# Antibody substitutions against a tetratricopeptide repeat protein

Target, a tetratricopeptide repeat protein or one domain of it: MDHFADRLRAAPQSRLQRGAATEALRLARELARQAQLLEDPSGEPREMPDAGMFAAADQITVAVHDLALVLTDEGQVDEAVQLVEEAQKRAGV

Starting antibody Fv: VH: EVQLVESGGGLIQPGGSLRLSCAASGFTFSNYHMSWVRQAPGKGLEWVSVINKGGKTAYADSVKGRFTISRDNSKNTLYLQMSSLRAEDTAVYYCARIDLPKLGYWGQGTMVTVSS VL: DIQMTQSPFTLSASVGDRVTITCRASQSINYSLNWYQQKPGKAPKLLIYAFFILRSGVPSRFSGSESGTDFTLTISSLQPEDFATYYCQQVHSYPFTFGQGTKVEIK

Predicted starting complex, target first:
């Protein structure tokens, strides 16, 4: 889970500004939204704020941990890991 | 192997009530959120309802107040209690398991026909 | 509610054709779009989730992409088993609305 976040933290600043941080924020927001929808189907998920390009790796880590708190089955954890891995490929990190 | 088998469909008059069941096997039912989706004959898919593993629910506006989703984890069974049935409720009703963030497993469906 | 406008409603194609199906969301839904395939008399089957990720076992001729609120399912070389109805679904907010469906028929 933290592998994508570690790579993002190591990425050059110019790459973060052009694309990697944008993809990281989109992923973090999606993971956080899914956790909220699973916990409260009647509520409206709150969007994770844009905390700037340097916070994106931490936002992914938080979103992954929120999903882990909701997931109770190894298969569901594996699918969340796959989503992170595919988003990592898409972001080029 | 994940299996979902719906039952309880049939012919019912408008205003009537019917309870659908979905028997689950091949996974730890209590760990999963569950959904009902319906499809009127020759029409598209319509999301009906969800129940999370903790028992909290949401409904489509078209069924809210008339349908109740519930679950019995000791019996590995999902339910849909339908009341005040209307002709537009005529559909195949599918039980689906929610895998994040998708409906990864579906039953074969059970037909509900609401007709005079 | 988020409306999903799917097009075309019906598509005639030949084996080997490249097929493109579009869904437009009435608002931003980020990654939260799935694609399903349904054959007559059968339950729907998940193909793609998070708009671009193929479910395990789905052939690589299927792909998904997005541009803003427009989402596209592409079949790069249509096979005989691909004649079916395809549905998109948003999973951004309840109710998890579906598109109207696209029936892919043999030409």
């Amino acid at each position: 889970m933290d592998h994508f976040a570690d790579r993002l933290r190591a990425a050059p600043q110019s790459r973060l500004q052009r694309g990697a941080a944008t993809e990281a924020l989109r992923l973090a927001r999606e993971l956080a939204r899914q956790a909220q929808l699973l916990e409260d189907p009647s509520g409206e998920p709150r969007e994770m704020p844009d905390a700037g390009m340097f916070a994106a790796a931490d936002q992914i880590t938080v979103a992954v941990h929120d999903l882990a708190l909701v997931l109770t089955d190894e298969g569901q954890v594996d699918e969340a890991v796959q989503l992170v891995e595919e988003a990592q490929k898409r972001a080029g990190v | 192997e994940v299996q979902l088998v719906e039952s309880g469909g049939g012919l019912i008059q408008p205003g009537g009530s019917l309870r659908l069941s979905c028997a689950a096997s091949g996974f730890t039912f209590s760990n999963y959120h569950m959904s009902w989706v319906r499809q009127a004959p020759g029409k598209g898919l319509e999301w009906v309802s969800v129940i999370n593993k903790g028992g909290k629910t949401a409904y489509a506006d078209s069924v809210k107040g008339r349908f109740t989703i519930s679950r019995d984890n000791s019996k590995n069974t999902l339910y849909l209690q339908m009341s005040s049935l209307r002709a537009e409720d005529t559909a195949v009703y599918y039980c689906a398991r929610i895998d994040l963030p998708k409906l990864g497993y579906w039953g074969q469906g059970t037909m509900v026909t609401v007709s005079s | 509610d988020i409306q999903m406008t799917q097009s075309p409603f019906t598509l005639s194609a030949s084996v080997g054709d490249r097929v493109t199906i579009t869904c437009r969301a009435s608002q931003s839904i980020n990654y939260s779009l799935n694609w399903y395939q349904q054959k007559p008399g059968k339950a729907p089957k998940l193909l793609i989730y998070a708009f671009f990720i193929l479910r395990s076992g789905v052939p690589s001729r299927f792909s998904g992409s997005e541009s803003g609120t427009d989402f596209t399912l592409t079949i790069s070389s249509l096979q005989p088993e691909d004649f079916a109805t395809y549905y998109c679904q948003q999973v951004h907010s309840y109710p998890f609305t579906f598109g109207q469906g696209t029936k892919v028929e043999i030409k």

The site is mostly helical. One stretch runs from Glu23 through Leu37 and Leu38 into a loop at Pro41. Another runs from a loop at Thr72 and Asp73 past Glu79 and Leu83 to Arg90.

Antibody residues are marked HC (heavy chain) or LC (light chain) and numbered sequentially along each chain; unmarked residues belong to the target. All structures are predicted, and each effect comes from comparing modelled interfaces, with nothing measured. Every candidate is built on and compared with the current lead, initially the starting Fv.

## HC Tyr32 to Ile, HC Leu100 to Ile

What does isoleucine do in CDR-H1 and CDR-H3?

Result: The pair is predicted to be harmless, and is not kept. HC Ile32 still packs on Asp73 but loses tyrosine's hydrogen bond to it and the contact with Gln76. HC Ile100 packs on Leu71 and Ala80, where leucine only grazed the target, so gains and losses may cancel.

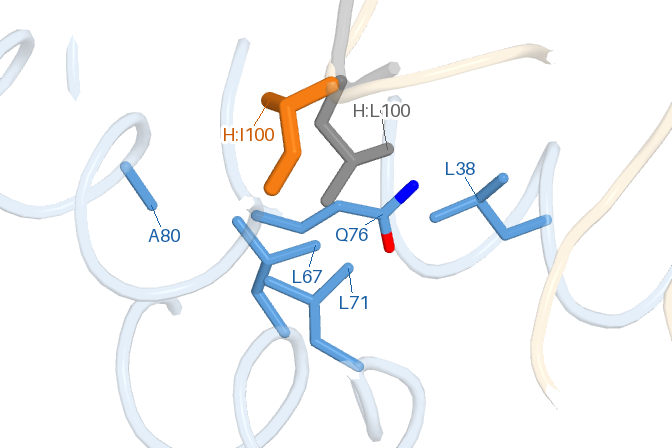
HC Leu100 to Ile near Leu71 and Ala80, with the old side chain gray, the new one orange and target residues blue. In every panel, a dashed line is a polar contact in that particular model; the text follows the consensus of the predictions, so the two can differ.

## HC Tyr32 to Ile, LC Ile53 to Met

How does the same CDR-H1 substitution fare with methionine in CDR-L2?

Result: This combination is predicted to be helpful and becomes the current lead. HC Ile32 again packs on Asp73 without a hydrogen bond. The longer, flexible LC Met53 keeps Leu83 and Glu86 and also reaches Gln82, which may contribute.

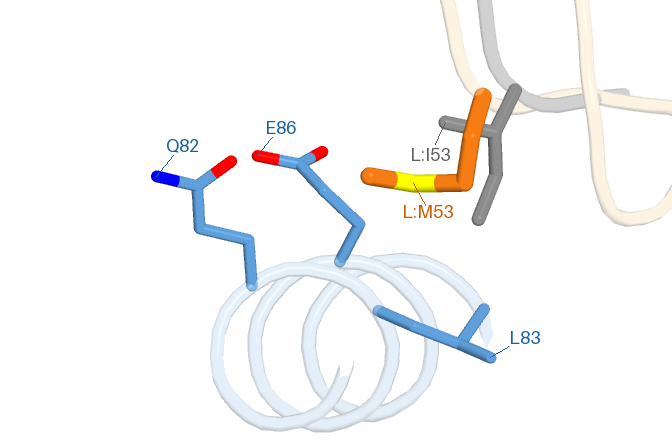
LC Ile53 to Met beside Gln82, Leu83 and Glu86.

## HC Ile98 to Ser, LC Tyr94 to Met

What happens with smaller side chains in both third CDRs?

Result: These substitutions are predicted to be harmless, leaving the current lead in place. HC Ser98 loses a backbone hydrogen bond to Gln76. LC Met94 keeps Pro41 but gives up packing and a hydrogen bond at Leu37. The contacts do not explain the tolerance.

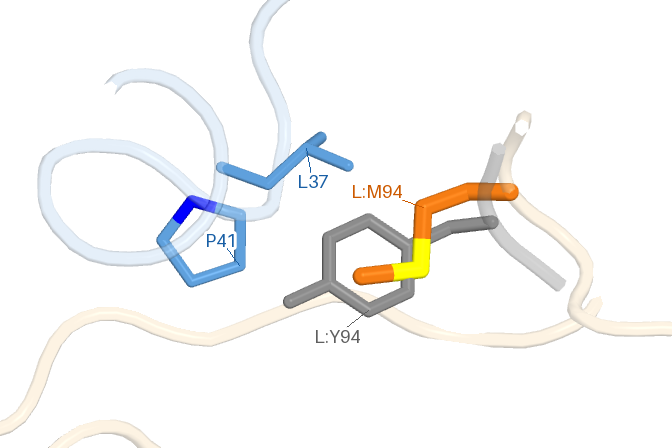
LC Tyr94 to Met beside Leu37 and Pro41.

## LC Ala50 to Asn, LC Phe52 to Tyr

How does CDR-L2 respond to added polar groups?

Result: The change is predicted to be harmful and is dropped. LC Asn50 still touches Leu83, while LC Tyr52 keeps Glu86 and Arg90 but loses Leu83 and Ala87. Polar groups may suit this hydrophobic patch poorly.

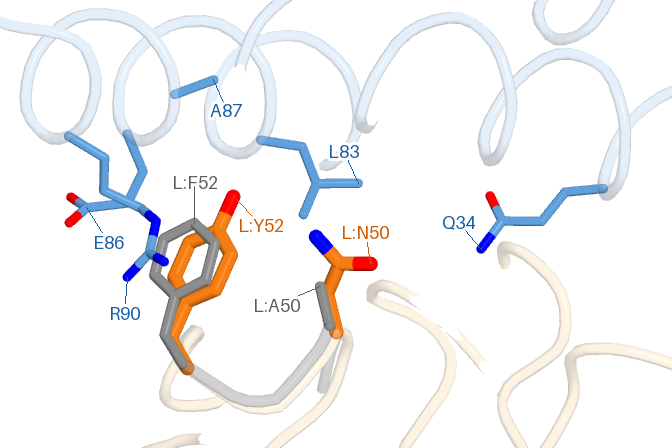
LC Phe52 to Tyr and LC Ala50 to Asn near Leu83, Ala87 and Arg90.

## HC Lys56 to Val, LC Tyr49 to Asp

What follows from valine in CDR-H2 and aspartate in the light framework?

Result: The pair is predicted to be very harmful and is discarded. HC Val56 packs on Pro41 as lysine did. LC Asp49 puts a negative charge near Glu79, which tyrosine only brushed, making repulsion a plausible cause.

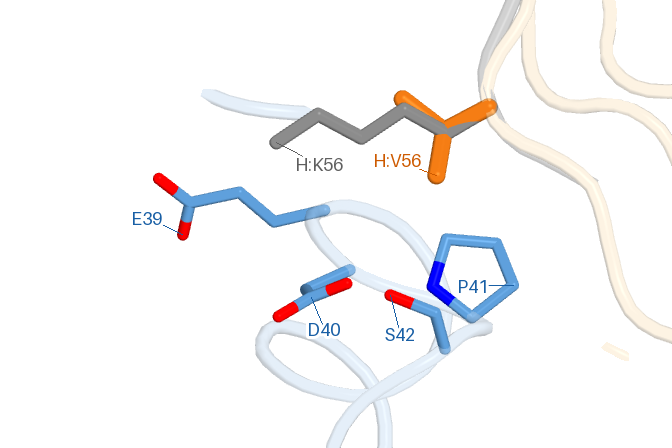
HC Lys56 to Val near Asp40 and Pro41.

## HC Lys56 to Asn, LC Ser32 to Lys

What if CDR-H2 gives up a lysine and CDR-L1 gains one?

Result: This is predicted to be very harmful and is rejected. The model cannot place the antibody reliably, so the new contacts are unknown. HC Lys56 packed on Pro41, and the small LC Ser32 hydrogen-bonded to Glu30 and Gln34, where lysine may not fit.

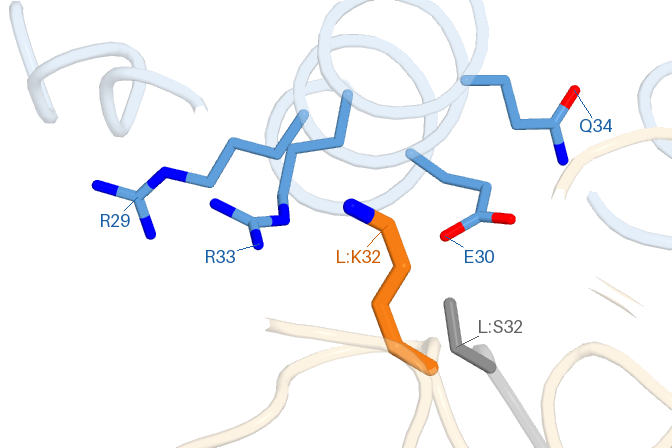
LC Ser32 to Lys near Glu30 and Gln34.

## HC Asn52 to Lys, HC Asp99 to Gly

How do lysine in CDR-H2 and glycine in CDR-H3 fare?

Result: They are predicted to be very harmful and are set aside. Again the complex is too uncertain to read. HC Asn52 hydrogen-bonded to the backbone of Leu38 and Glu39, a short-range fit that lysine may not reproduce. Glycine also removes the side chain of HC Asp99, which contacted Gln76.

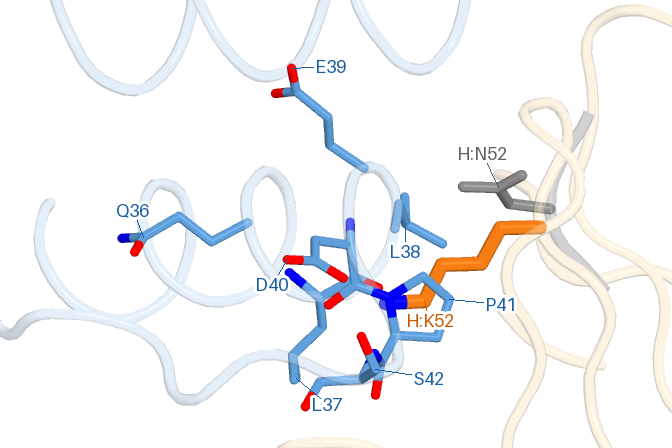
HC Asn52 to Lys, laid onto the earlier design's pose, near Leu38, Glu39 and Pro41.

## LC Tyr31 to Trp, LC Phe52 to Ser

What comes of enlarging a CDR-L1 ring and removing one from CDR-L2?

Result: The exchange is predicted to be harmful, so the current lead stays. LC Trp31 loses the hydrogen bond to Glu23 but reaches Leu83 and Ala87. LC Ser52 hydrogen-bonds to Arg90, which probably cannot replace phenylalanine's broad packing along that helix.

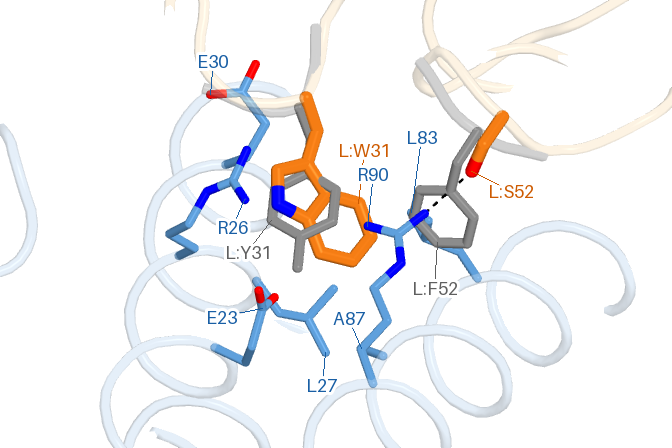
LC Tyr31 to Trp and LC Phe52 to Ser near Glu23, Leu83, Ala87 and Arg90.

## LC Ala50 to Gln, LC Met53 to Pro

What do glutamine and proline do in CDR-L2?

Result: Together they are predicted to be harmful and are not kept. LC Gln50 trades Leu83 packing for a hydrogen bond to Gln34. LC Pro53 loses all steady contact, perhaps because its rigid ring offers neither reach nor a hydrogen-bond donor.

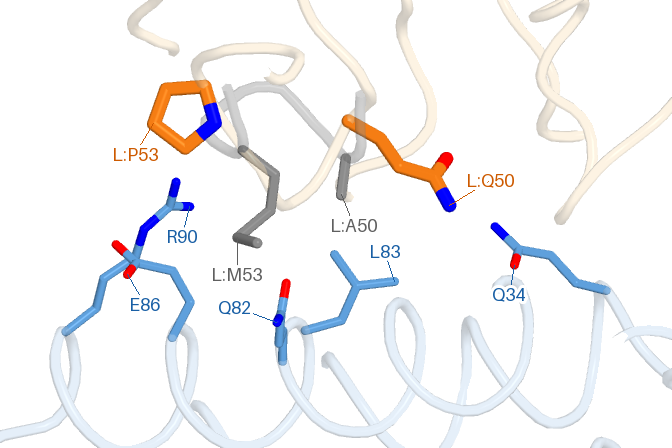
LC Met53 to Pro and LC Ala50 to Gln near Gln34, Leu83 and Glu86.

## HC His33 to Asn, LC Tyr31 to Lys

What if both first CDRs exchange a ring for a polar side chain?

Result: The pair is predicted to be harmless but is not adopted. HC Asn33 loosens the contact with Leu38. LC Lys31 forms a salt bridge with Glu23, perhaps offset by nearby Arg26 and lost packing on Leu27 and Glu30.

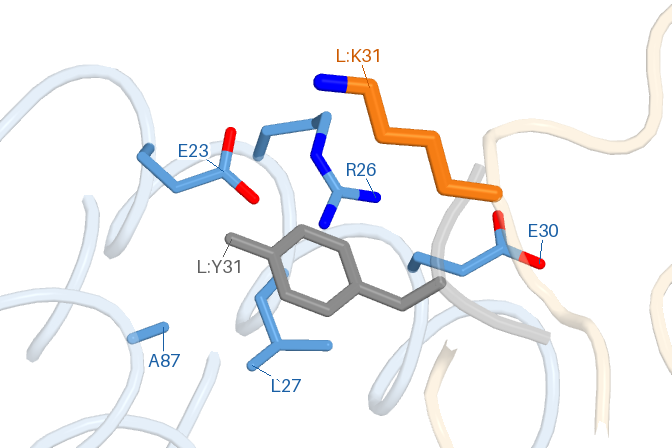
LC Tyr31 to Lys beside Glu23 and Arg26.

## HC His33 to Thr, LC Asn30 to Asp

How do threonine and aspartate fare in these loops?

Result: This candidate is predicted to be harmful and is dropped. HC Thr33 only grazes Leu38, like the tolerated asparagine. Suspicion therefore falls on LC Asp30, which loses hydrogen bonds and packing with Arg26 and Glu30. Unlike an amide, its side chain cannot donate a hydrogen bond to glutamate.

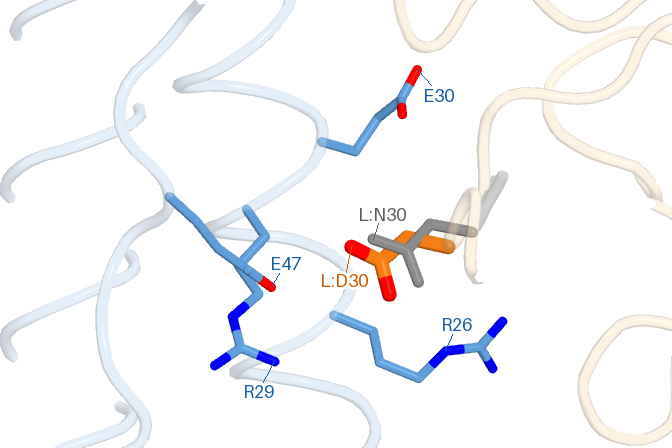
LC Asn30 to Asp near Arg26, Arg29 and Glu30.

## HC Leu100 to Ser, LC Ser93 to Thr

What do these hydroxyl side chains do in the third CDRs?

Result: They are predicted to be harmless, and the current lead stands. HC Ser100 touches Leu71 in place of Leu67, Glu79 and Ala80. LC Thr93 gains a hydrogen bond to Arg33, possibly compensating.

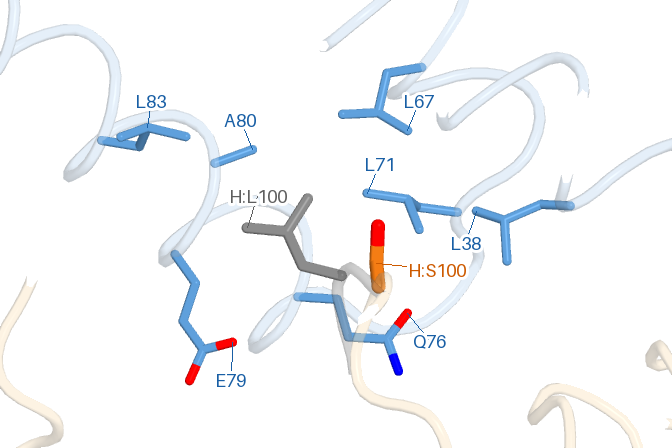
HC Leu100 to Ser near Leu67, Leu71, Glu79 and Ala80.

## LC Phe52 to Ser, LC Arg55 to His

How does this serine fare with a CDR-L2 partner?

Result: The combination is predicted to be harmful and is discarded. LC position 55 has no steady contact before or after, while LC Ser52 loses Leu83, Glu86, Ala87 and Arg90. The missing ring is the likelier cause.

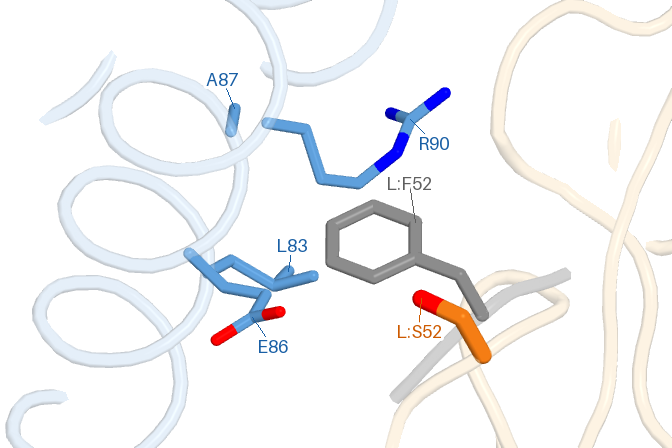
LC Phe52 to Ser beside Leu83, Glu86, Ala87 and Arg90.

## HC Pro101 to Leu, HC Lys102 to His

What follows from changing these neighbors in CDR-H3?

Result: Predicted to be helpful, this candidate becomes the current lead. HC Leu101 keeps Gln34 and Leu38 and adds Leu37, plausibly covering the hydrophobic surface better. HC His102 replaces a salt bridge to Glu79 with a hydrogen bond.

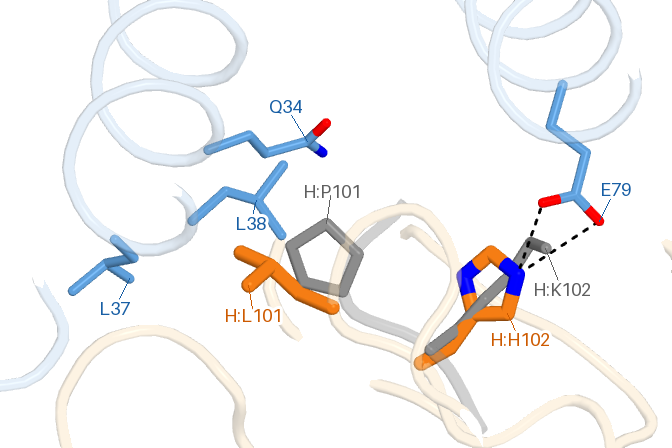
HC Pro101 to Leu and HC Lys102 to His near Leu37, Leu38 and Glu79.

## HC Leu100 to Asp, LC Ser32 to Asn

What do aspartate in CDR-H3 and asparagine in CDR-L1 bring?

Result: The pair is predicted to be very harmful and is rejected. LC Asn32 preserves the hydrogen bond to Glu30. HC Asp100 loses packing on Leu71 and Ala80 and sits near Glu79. Since isoleucine and serine were tolerated here, charge is the likely problem.

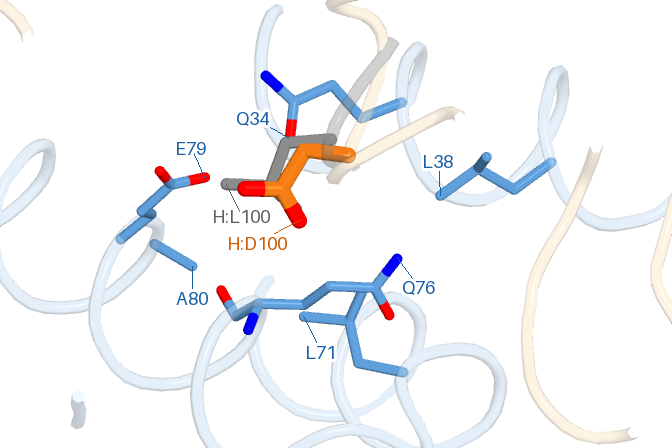
HC Leu100 to Asp near Leu71, Gln76, Glu79 and Ala80.

## HC Asp99 to Asn, LC Met53 to Ser

What happens with an amide in CDR-H3 and a hydroxyl in CDR-L2?

Result: These substitutions are predicted to be helpful and join the current lead. HC Asn99 removes a negative charge near Asp73 and hydrogen-bonds to Glu79 and, through its backbone, Gln76. LC Ser53 trades methionine's packing for a hydrogen bond to Glu86. Both plausibly suit this acidic surface.

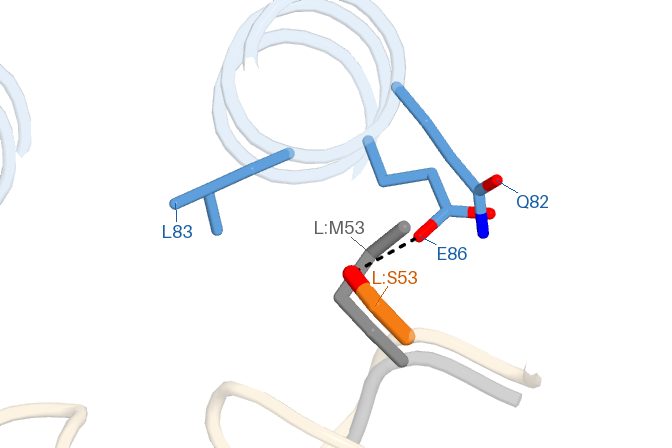
LC Met53 to Ser beside Gln82, Leu83 and Glu86.

## HC Asn99 to Asp, LC Phe96 to Trp

What if aspartate returns alongside a larger CDR-L3 ring?

Result: The change is predicted to be very harmful and is dropped. HC Asp99 contacts Gln76 but faces Glu79 with a like charge instead of a hydrogen bond. LC Trp96 loses the packing on Leu37. Either could contribute.

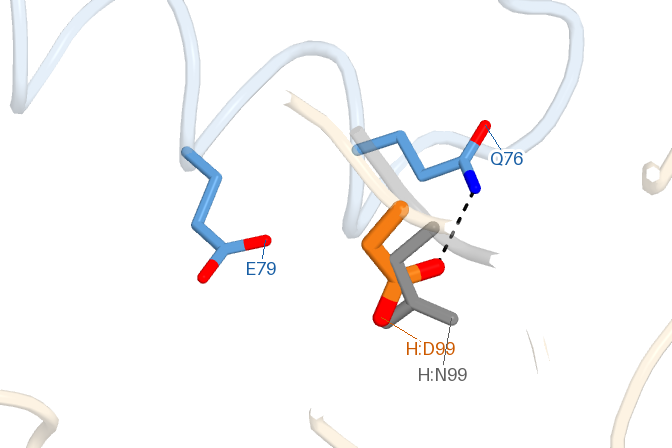
HC Asn99 to Asp beside Gln76 and Glu79.

## HC Leu101 to Ile, LC Phe96 to Val

How do beta-branched side chains fare in the third CDRs?

Result: They are predicted to be harmful and are not kept. HC Ile101 loses Gln34, Leu37 and Leu38, only grazing Leu31, and LC Val96 also loses Leu37. Shape and reach seem to matter beyond hydrophobicity.

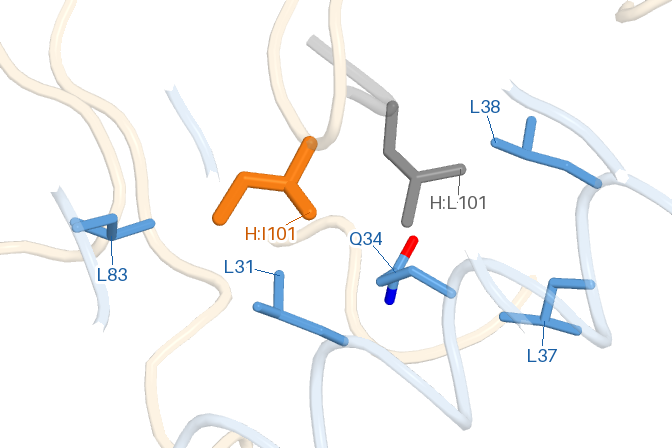
HC Leu101 to Ile near Leu31, Gln34, Leu37 and Leu38.

## The final design

The best design carries HC Ile32, HC Asn99, HC Leu101, HC His102 and LC Ser53. Its modelled interface is confident and far better than the starting one.

Final Fv: VH: EVQLVESGGGLIQPGGSLRLSCAASGFTFSNIHMSWVRQAPGKGLEWVSVINKGGKTAYADSVKGRFTISRDNSKNTLYLQMSSLRAEDTAVYYCARINLLHLGYWGQGTMVTVSS VL: DIQMTQSPFTLSASVGDRVTITCRASQSINYSLNWYQQKPGKAPKLLIYAFFSLRSGVPSRFSGSESGTDFTLTISSLQPEDFATYYCQQVHSYPFTFGQGTKVEIK

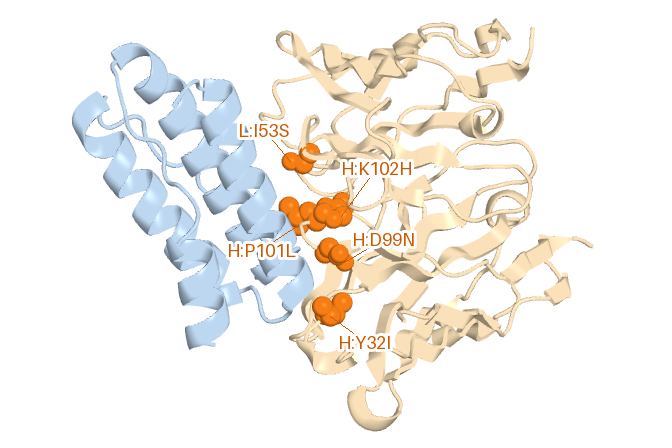
The final complex, with the target pale blue, the antibody pale orange and side chains that differ from the start as orange spheres.

## What this target wants

Substitutions came in pairs, so individual preferences are inferences. The predictions favor hydrophobic packing at two patches: HC Leu101 and LC Phe96 on the Leu37 and Leu38 patch, and LC Phe52 and the small LC Ala50 around Leu83.

Acidic residues appear best met by hydrogen-bond donors: HC Asn99 and HC His102 at Glu79, LC Ser53 at Glu86, and LC Ser32 at Glu30. The predictions also favor keeping LC Asn30 against Arg26, and HC Asn52 and HC Lys56 at the Pro41 loop.

Above all, they argue against negative charge near Glu79, at HC positions 99 and 100 or LC position 49. They also disfavor lysine at LC position 32 or HC position 52, proline at LC position 53, and replacing either LC Phe52 or LC Phe96.